A nanobody against a conjugal transfer protein from Yersinia alsatica

The target, a conjugal transfer nickase/helicase domain-containing protein or possibly one domain of it, had this sequence: MKRDRHYQQDNGNRKIYVSAEKSRTPITDGIGEHFWQWLLDGCHSGSLAMNTPESRIHFIAGFIFLHSPGIFYQYKSENPSKTIEKPILQKAFERLGRHRRDKGTLYCCYLYKEKAGEGQFKKMSGYLIVTTKLFNHGAIPQDNPLLVIKPNTMI

The starting binder was a nanobody (VHH) of 119 residues: QVQLVESGGGLVQAGGSLRLSCTASGRTLSNYPMAWFRQAPGKEREFLATVWWATGYTYYMDSVKGRFTISRDKGKNTVYLQMDSLKPEDTAVYYCTAPAVDNYNKKYWGQGTQVTVSS

Folding the sequences together gives this model.
Amino acid sequence: MKRDRHYQQDNGNRKIYVSAEKSRTPITDGIGEHFWQWLLDGCHSGSLAMNTPESRIHFIAGFIFLHSPGIFYQYKSENPSKTIEKPILQKAFERLGRHRRDKGTLYCCYLYKEKAGEGQFKKMSGYLIVTTKLFNHGAIPQDNPLLVIKPNTMI
Amino acid sequence: QVQLVESGGGLVQAGGSLRLSCTASGRTLSNYPMAWFRQAPGKEREFLATVWWATGYTYYMDSVKGRFTISRDKGKNTVYLQMDSLKPEDTAVYYCTAPAVDNYNKKYWGQGTQVTVSS
């Protein structure tokens, strides 16, 4: 229950945040958790497309690949009442610390048109999340057979 | 191809219970998410709950958690929605869904079953 004024708002009893000018920006720990819950709900409802060329979510080798920036723009499109800029949303997601962070950079995947490793492909950057963070071990969708994780940017 | 037939709807008094059934035919279901949705008059379809067929793993929206229970019986190719503590706000057409085998984004829908909760 948020007030529409600049002033004090109780966000978990954080009184050191005077809600005036500082808290009227949309970036909070709350928006990151809302994005995460949106992923959970969408994956289980089927409202978030998976494993197609248009999808922002793909499954491979025990991971979920989230296409960046596409997944964040999809969130904004589906949650227009959250007046948040993409960079702020993306940073709020990263602050959750639920994605794989081995190199501190986005992972690269190739999505092939017809057969993995051959012919036309689309290069995508994004996040890897261990699948069990969004799905129970027994609830994991099948892998996208056309997706290949690249360890580096390669030609 | 899968065909889905919902049943078990009807008129019930507030505070009452109903159990909906959704029988699948046409193919063997693997570990795919089967789900219930509802649509009240003049509103958009609302996702309620999912059960993963092979494992029985369940996921619920907060609006129904604790009151509704989704389950399945693999021997009868049937998914259930047990609805307890029903409220007039639960009045809707309830739909069962299953994803297409070759495209998780395509869903098959049953024809729906009406649930009406009187005050």
């Amino acid at each position: 229950m948020k007030r529409d004024r600049h002033y004090q708002q109780d966000n978990g009893n954080r009184k050191i945040y005077v809600s005036a000018e500082k808290s009227r920006t949309p970036i909070t720990d709350g928006i990151g958790e809302h994005f995460w819950q949106w992923l959970l709900d969408g994956c289980h409802s089927g409202s978030l497309a998976m494993n197609t060329p248009e999808s922002r979510i793909h499954f491979i080798a025990g991971f979920i690949f989230l296409h960046s920036p596409g997944i964040f723009y999809q969130y904004k499109s589906e949650n227009p009442s959250k007046t948040i800029e993409k960079p702020i949303l993306q940073k709020a997601f990263e602050r959750l610390g639920r994605h794989r962070r081995d190199k501190g950079t986005l992972y690269c995947c190739y999505l092939y048109k017809e057969k993995a490793g051959e012919g036309q492909f689309k290069k995508m950057s994004g996040y890897l999340i261990v699948t069990t963070k969004l799905f129970n071990h027994g609830a994991i969708p099948q892998d996208n057979p056309l997706l290949v994780i690249k360890p580096n940017t390669m030609i | 191809q899968v065909q889905l037939v919902e049943s078990g709807g009807g008129l019930v008094q507030a505070g009452g219970s109903l159990r909906l059934s959704c029988t699948a035919s046409g193919r063997t279901l693997s570990n795919y998410p089967m789900a219930w949705f509802r649509q009240a008059p003049g509103k958009e379809r609302e996702f309620l709950a999912t059960v993963w067929w092979a494992t029985g793993y369940t996921y619920y929206m907060d609006s129904v958690k604790g009151r509704f229970t989704i389950s399945r019986d693999k021997g009868k190719n049937t998914v259930y929605l047990q609805m307890d503590s029903l409220k007039p706000e639960d009045t809707a057409v309830y739909y069962c869904t299953a994803p297409a085998v070759d495209n998780y984004n395509k869903k098959y829908w049953g024809q729906g079953t009406q649930v009406t909760v009187s005050s």

The site comprised a helical stretch of the target (Q37, L40, D41, C43, H44 and S45), the following loop (G46 to T52) and another loop (F135 to Q142). Residues are numbered sequentially along each chain, without an antibody numbering scheme. All structures and effects described here came from computation, and none from experiment. Each mutant was built on and compared with the template, the best design up to that point.

The double swap Y32->F/Y57->Q, in CDR1 and CDR2 of the binder, gave a large predicted loss. In the template, Y32 had no lasting contact with the target, while Y57 lay against the target's H44 and N136. The mutant could not be placed reliably, and the separate effects of losing a hydroxyl at 32 and a ring at 57 could not be told apart.

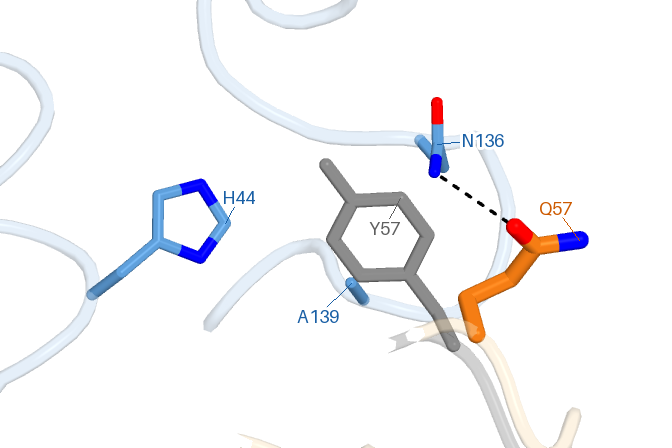
The Y57->Q swap beside target H44, N136 and A139, with the old side chain in gray, the new one in orange and target residues in blue. In every panel, a dashed line is a polar contact in that particular model; the text goes by what most predictions agree on, which may be fewer bonds.

With Y59->N in CDR2, predicted affinity fell steeply. The tyrosine had hydrogen-bonded to Q37 and D41 of the target helix and rested against L40, D41 and H44. No dependable binding mode emerged for the mutant. Asparagine can form hydrogen bonds too, but it probably lacked both the reach and the broad face of tyrosine.

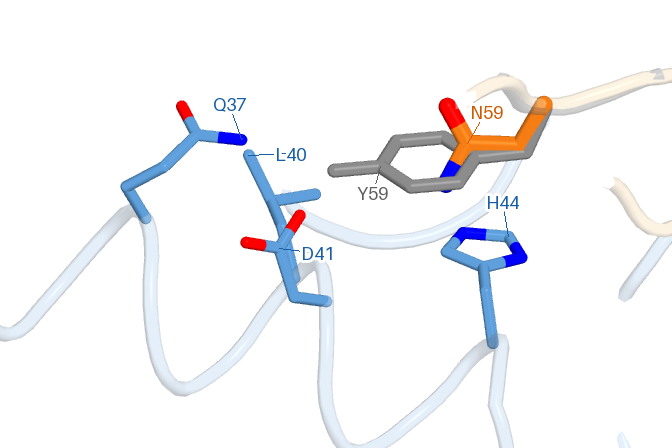
The Y59->N swap, laid onto the template's pose, with target Q37, L40, D41 and H44.

The single swap Y57->L was predicted to be very harmful. Where tyrosine had met the target's H44 and N136, leucine left the model without a convincing complex. Hydrophobicity alone was apparently no substitute for a long, flat aromatic side chain.

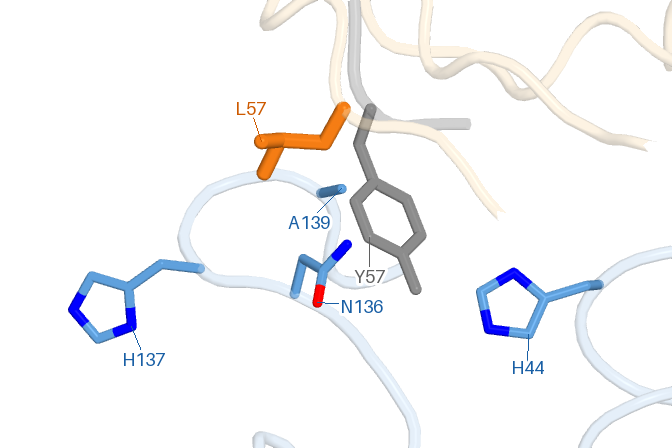
The Y57->L swap near target H44, N136, H137 and A139.

V101->K, in CDR3, brought a predicted gain and was carried forward as the new template. Valine had made no persistent contact, and lysine only grazed the target's Q142. So marginal a contact did not explain the result, although a charged side chain may have been more comfortable near solvent than a hydrophobic one.

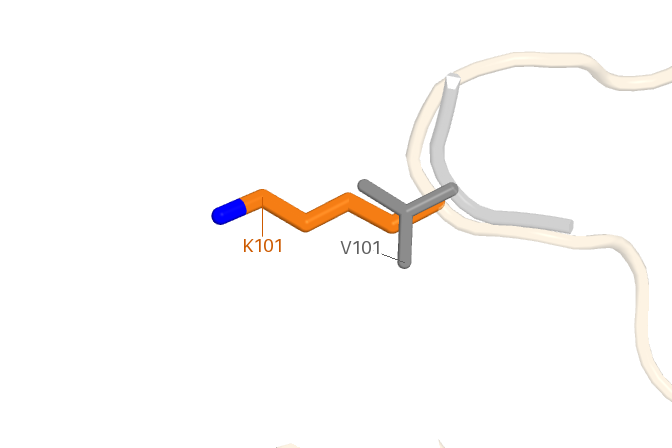
The V101->K swap, with no target residue close enough to be drawn.

When W52->Y was introduced into CDR2, the modelled interface improved, and this mutant became the template. Tryptophan had leaned on the target loop at F135, A139, I140 and P141. Tyrosine kept the contact with A139, gave up the others, and both touched and hydrogen-bonded to the target's H44, while the binder's framework residue F47 lost contact with that histidine. A smaller ring with a polar tip seemed to suit this spot by bridging helix and loop.

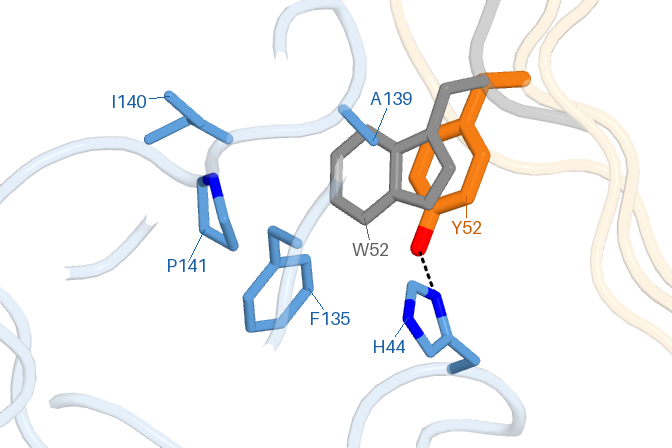
The W52->Y swap among target H44, F135, A139, I140 and P141.

Y57->L, made this time on the template containing Y52 and K101, left the binder much less likely to bind, by the model. Here Y57 lay against the target's N136 and A139, and leucine retained only N136. The shorter, branched side chain presumably could not cover the loop as the ring had.

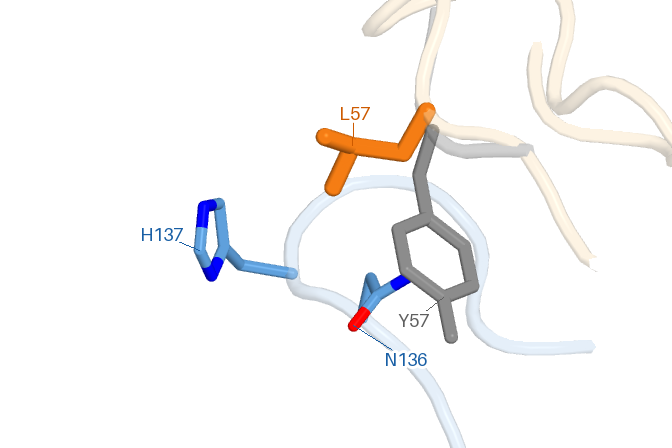
The Y57->L swap, with the old binder laid onto the new pose, beside target N136 and H137.

Y57->Q on its own lowered predicted affinity, though less severely than leucine had. Glutamine stayed against the target's N136 and added a hydrogen bond to it, but it too lost A139. Pairing one amide with another may have repaid part of the cost of removing the ring, but the template kept its tyrosine.

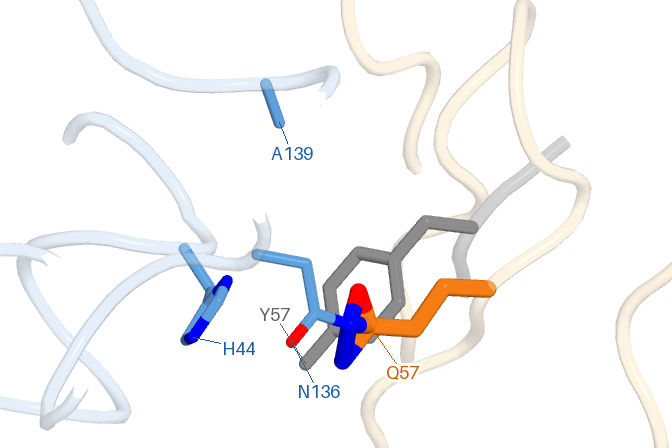
The Y57->Q swap with target H44, N136 and A139.

A100->Y in CDR3 was predicted to be harmless, with no clear benefit, and was not adopted. Neither alanine nor tyrosine engaged the target consistently. The added aromatic surface apparently found no partner.

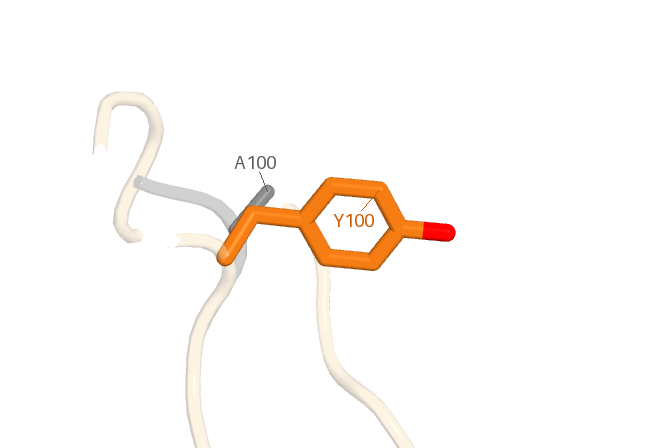
The A100->Y swap, with no target residue within drawing range.

The pair P33->K/D102->N, in CDR1 and CDR3, raised predicted affinity, and both swaps entered the template. Proline had made no regular contact, whereas lysine hydrogen-bonded to the backbone of the target's C43 and H44. Carbonyls near the end of a helix often lack partners and are natural acceptors for an ammonium group. The binder's neighbouring Y32 also gained a hydrogen bond, to the backbone of target A139. Position 102 stayed clear of the target before and after, though it shed a negative charge. The new bonds offered a plausible explanation, but neither swap was tested alone, so the credit belonged to the pair.

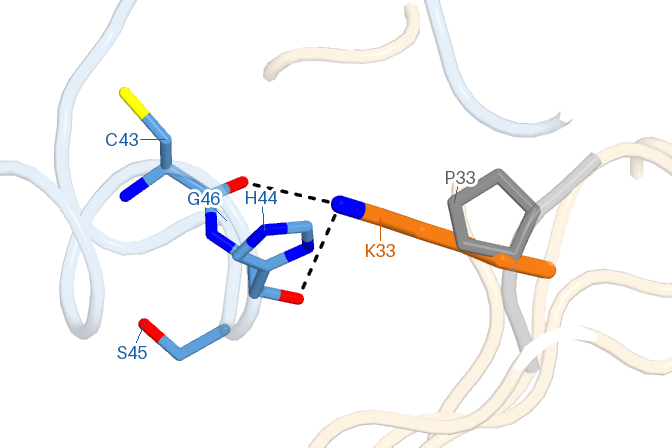
The P33->K swap next to target C43, H44, S45 and G46.

After Y32->G, the modelled interface deteriorated sharply. Glycine lost the hydrogen bond to the backbone of target A139, and a bond from the binder's K107, in CDR3, to the backbone of target G46 disappeared as well. Removing the side chain may thus have loosened the binding loops in addition to costing a direct contact.

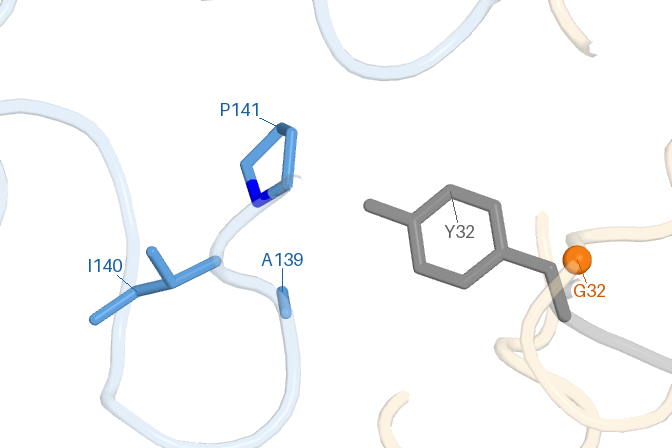
The Y32->G swap beside target A139, I140 and P141.

T50->F, in CDR2, made binding far less likely according to the model. Threonine had hydrogen-bonded to the backbone of the target's H44, and with phenylalanine no trustworthy arrangement of the two proteins was found. The ring had no hydroxyl to offer and was probably too bulky for a position so close to the target's main chain.

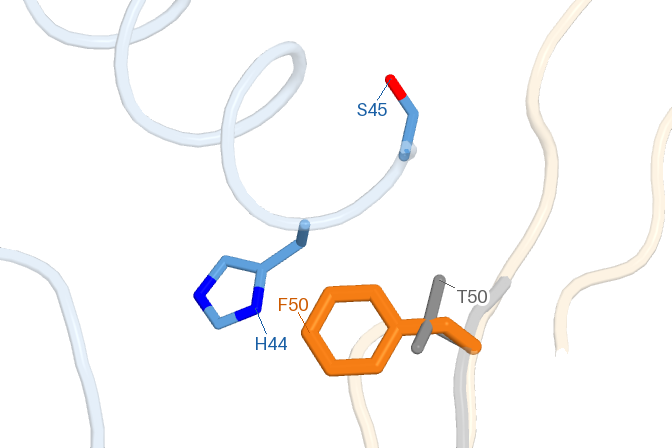
The T50->F swap, overlaid on the template's pose, with target H44 and S45.

Y59->F produced a predicted loss. Phenylalanine preserved the contacts with the target's L40, D41 and H44 but could not make the hydrogen bonds to Q37 and D41. Since only the hydroxyl had been removed, the result pointed to a real role for that group. The larger loss with asparagine, on an earlier template, suggested that the ring contributed too.

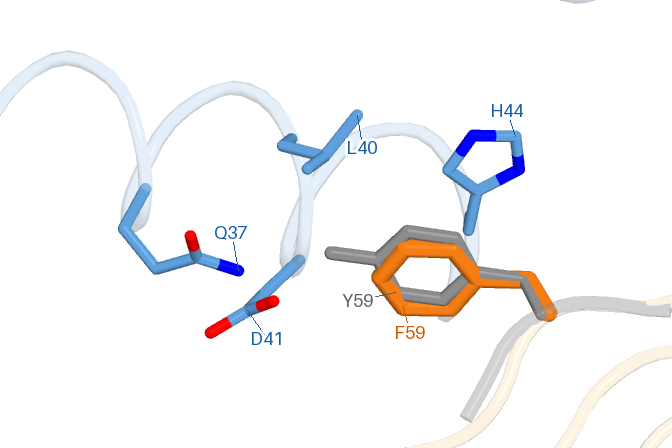
The Y59->F swap against target Q37, L40, D41 and H44.

Predicted affinity dropped a long way with Y32->L/T55->I, in CDR1 and CDR2. Leucine at 32 lost the bond to the backbone of target A139 and made no stable contact in its place. Isoleucine at 55 still touched the target's G138 and now reached A139, but it gave up threonine's hydrogen bond to the G138 backbone. Each swap had replaced a polar link with hydrocarbon. The glycine mutant made position 32 a likely contributor, while the share of position 55 remained unknown.

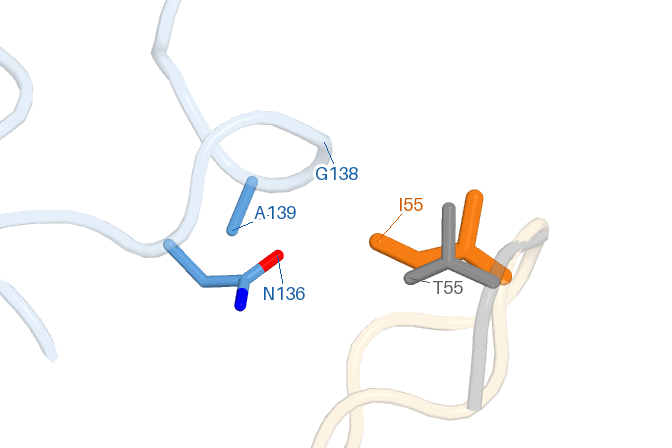
The T55->I swap near target N136, G138 and A139.

The combination Y57->S/N105->Q, in CDR2 and CDR3, was predicted to be harmful. Serine touched the target's N136 but not A139, as leucine and glutamine had. At 105, glutamine kept asparagine's contact with target A49 and its hydrogen bond to the M50 backbone, and it also settled against M50 and T52. The binder's K107, however, lost its bond to target G46. The missing ring at 57 would fit the earlier losses, but the effect of Q105 alone could not be judged.

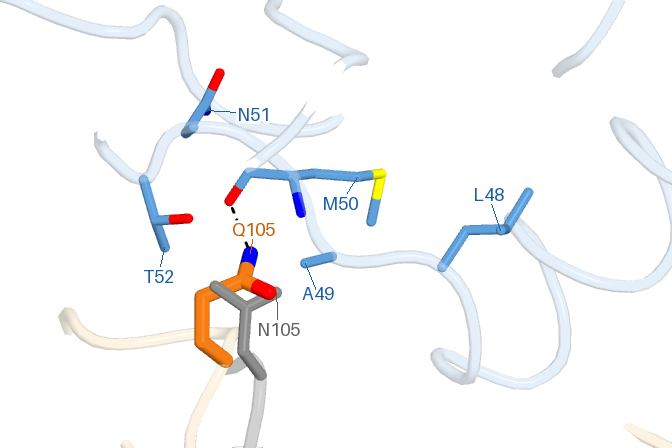
The N105->Q swap alongside target L48, A49, M50, N51 and T52.

T50->H resulted in a large predicted loss. The template's threonine had bonded to the backbone of target H44, while the mutant yielded no credible bound structure. Histidine can donate a hydrogen bond, yet it fared poorly just as phenylalanine had, which suggested that size was a limit here regardless of polarity.

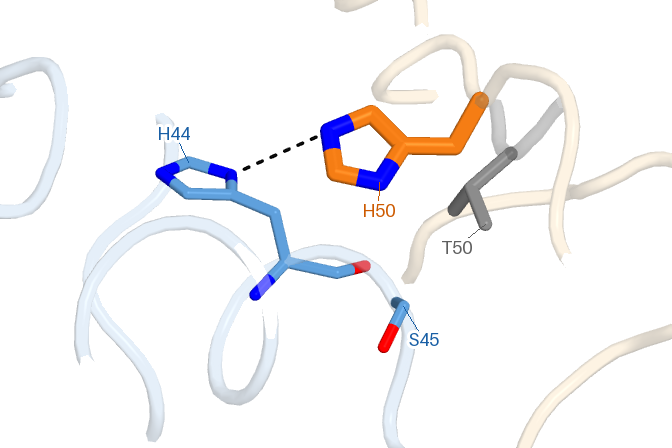
The T50->H swap with target H44 and S45.

The best design overall carried P33->K/W52->Y/V101->K/D102->N. By the model it was far more likely to bind than the starting nanobody, although confidence in its interface was only moderate. Its sequence was: QVQLVESGGGLVQAGGSLRLSCTASGRTLSNYKMAWFRQAPGKEREFLATVYWATGYTYYMDSVKGRFTISRDKGKNTVYLQMDSLKPEDTAVYYCTAPAKNNYNKKYWGQGTQVTVSS

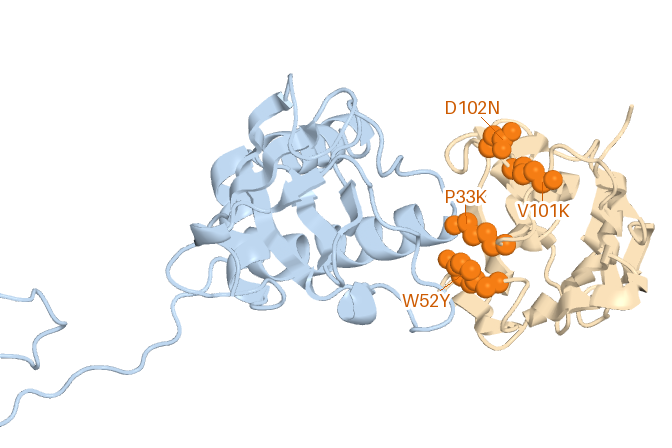
The whole final complex, with the target in pale blue, the binder in pale orange and the side chains that differ from the start as orange spheres.

The predictions favored a binder that surrounded the target's H44 and spanned the helix and adjoining loops with tyrosines and hydrogen bonds to the backbone. On the helix, they favored both ring and hydroxyl at binder position 59, a small threonine at 50, and tyrosine over tryptophan at 52. A lysine at 33, reaching the backbone of target C43 and H44, was favored in company with N102, and lysine was preferred to valine at the peripheral position 101. Against the target loop from N136 to A139, the predictions favored tyrosines at binder positions 32 and 57. The binder's T55, N105 and K107 added bonds to the backbone of target G138, M50 and G46, respectively, and its framework residues F47 and M61 rested on the helix, though none of these was tested alone. The changes to avoid, on this computed evidence, were a bulky ring at 50, a non-aromatic side chain at 32, 57 or 59, and removal of the hydroxyl at 59.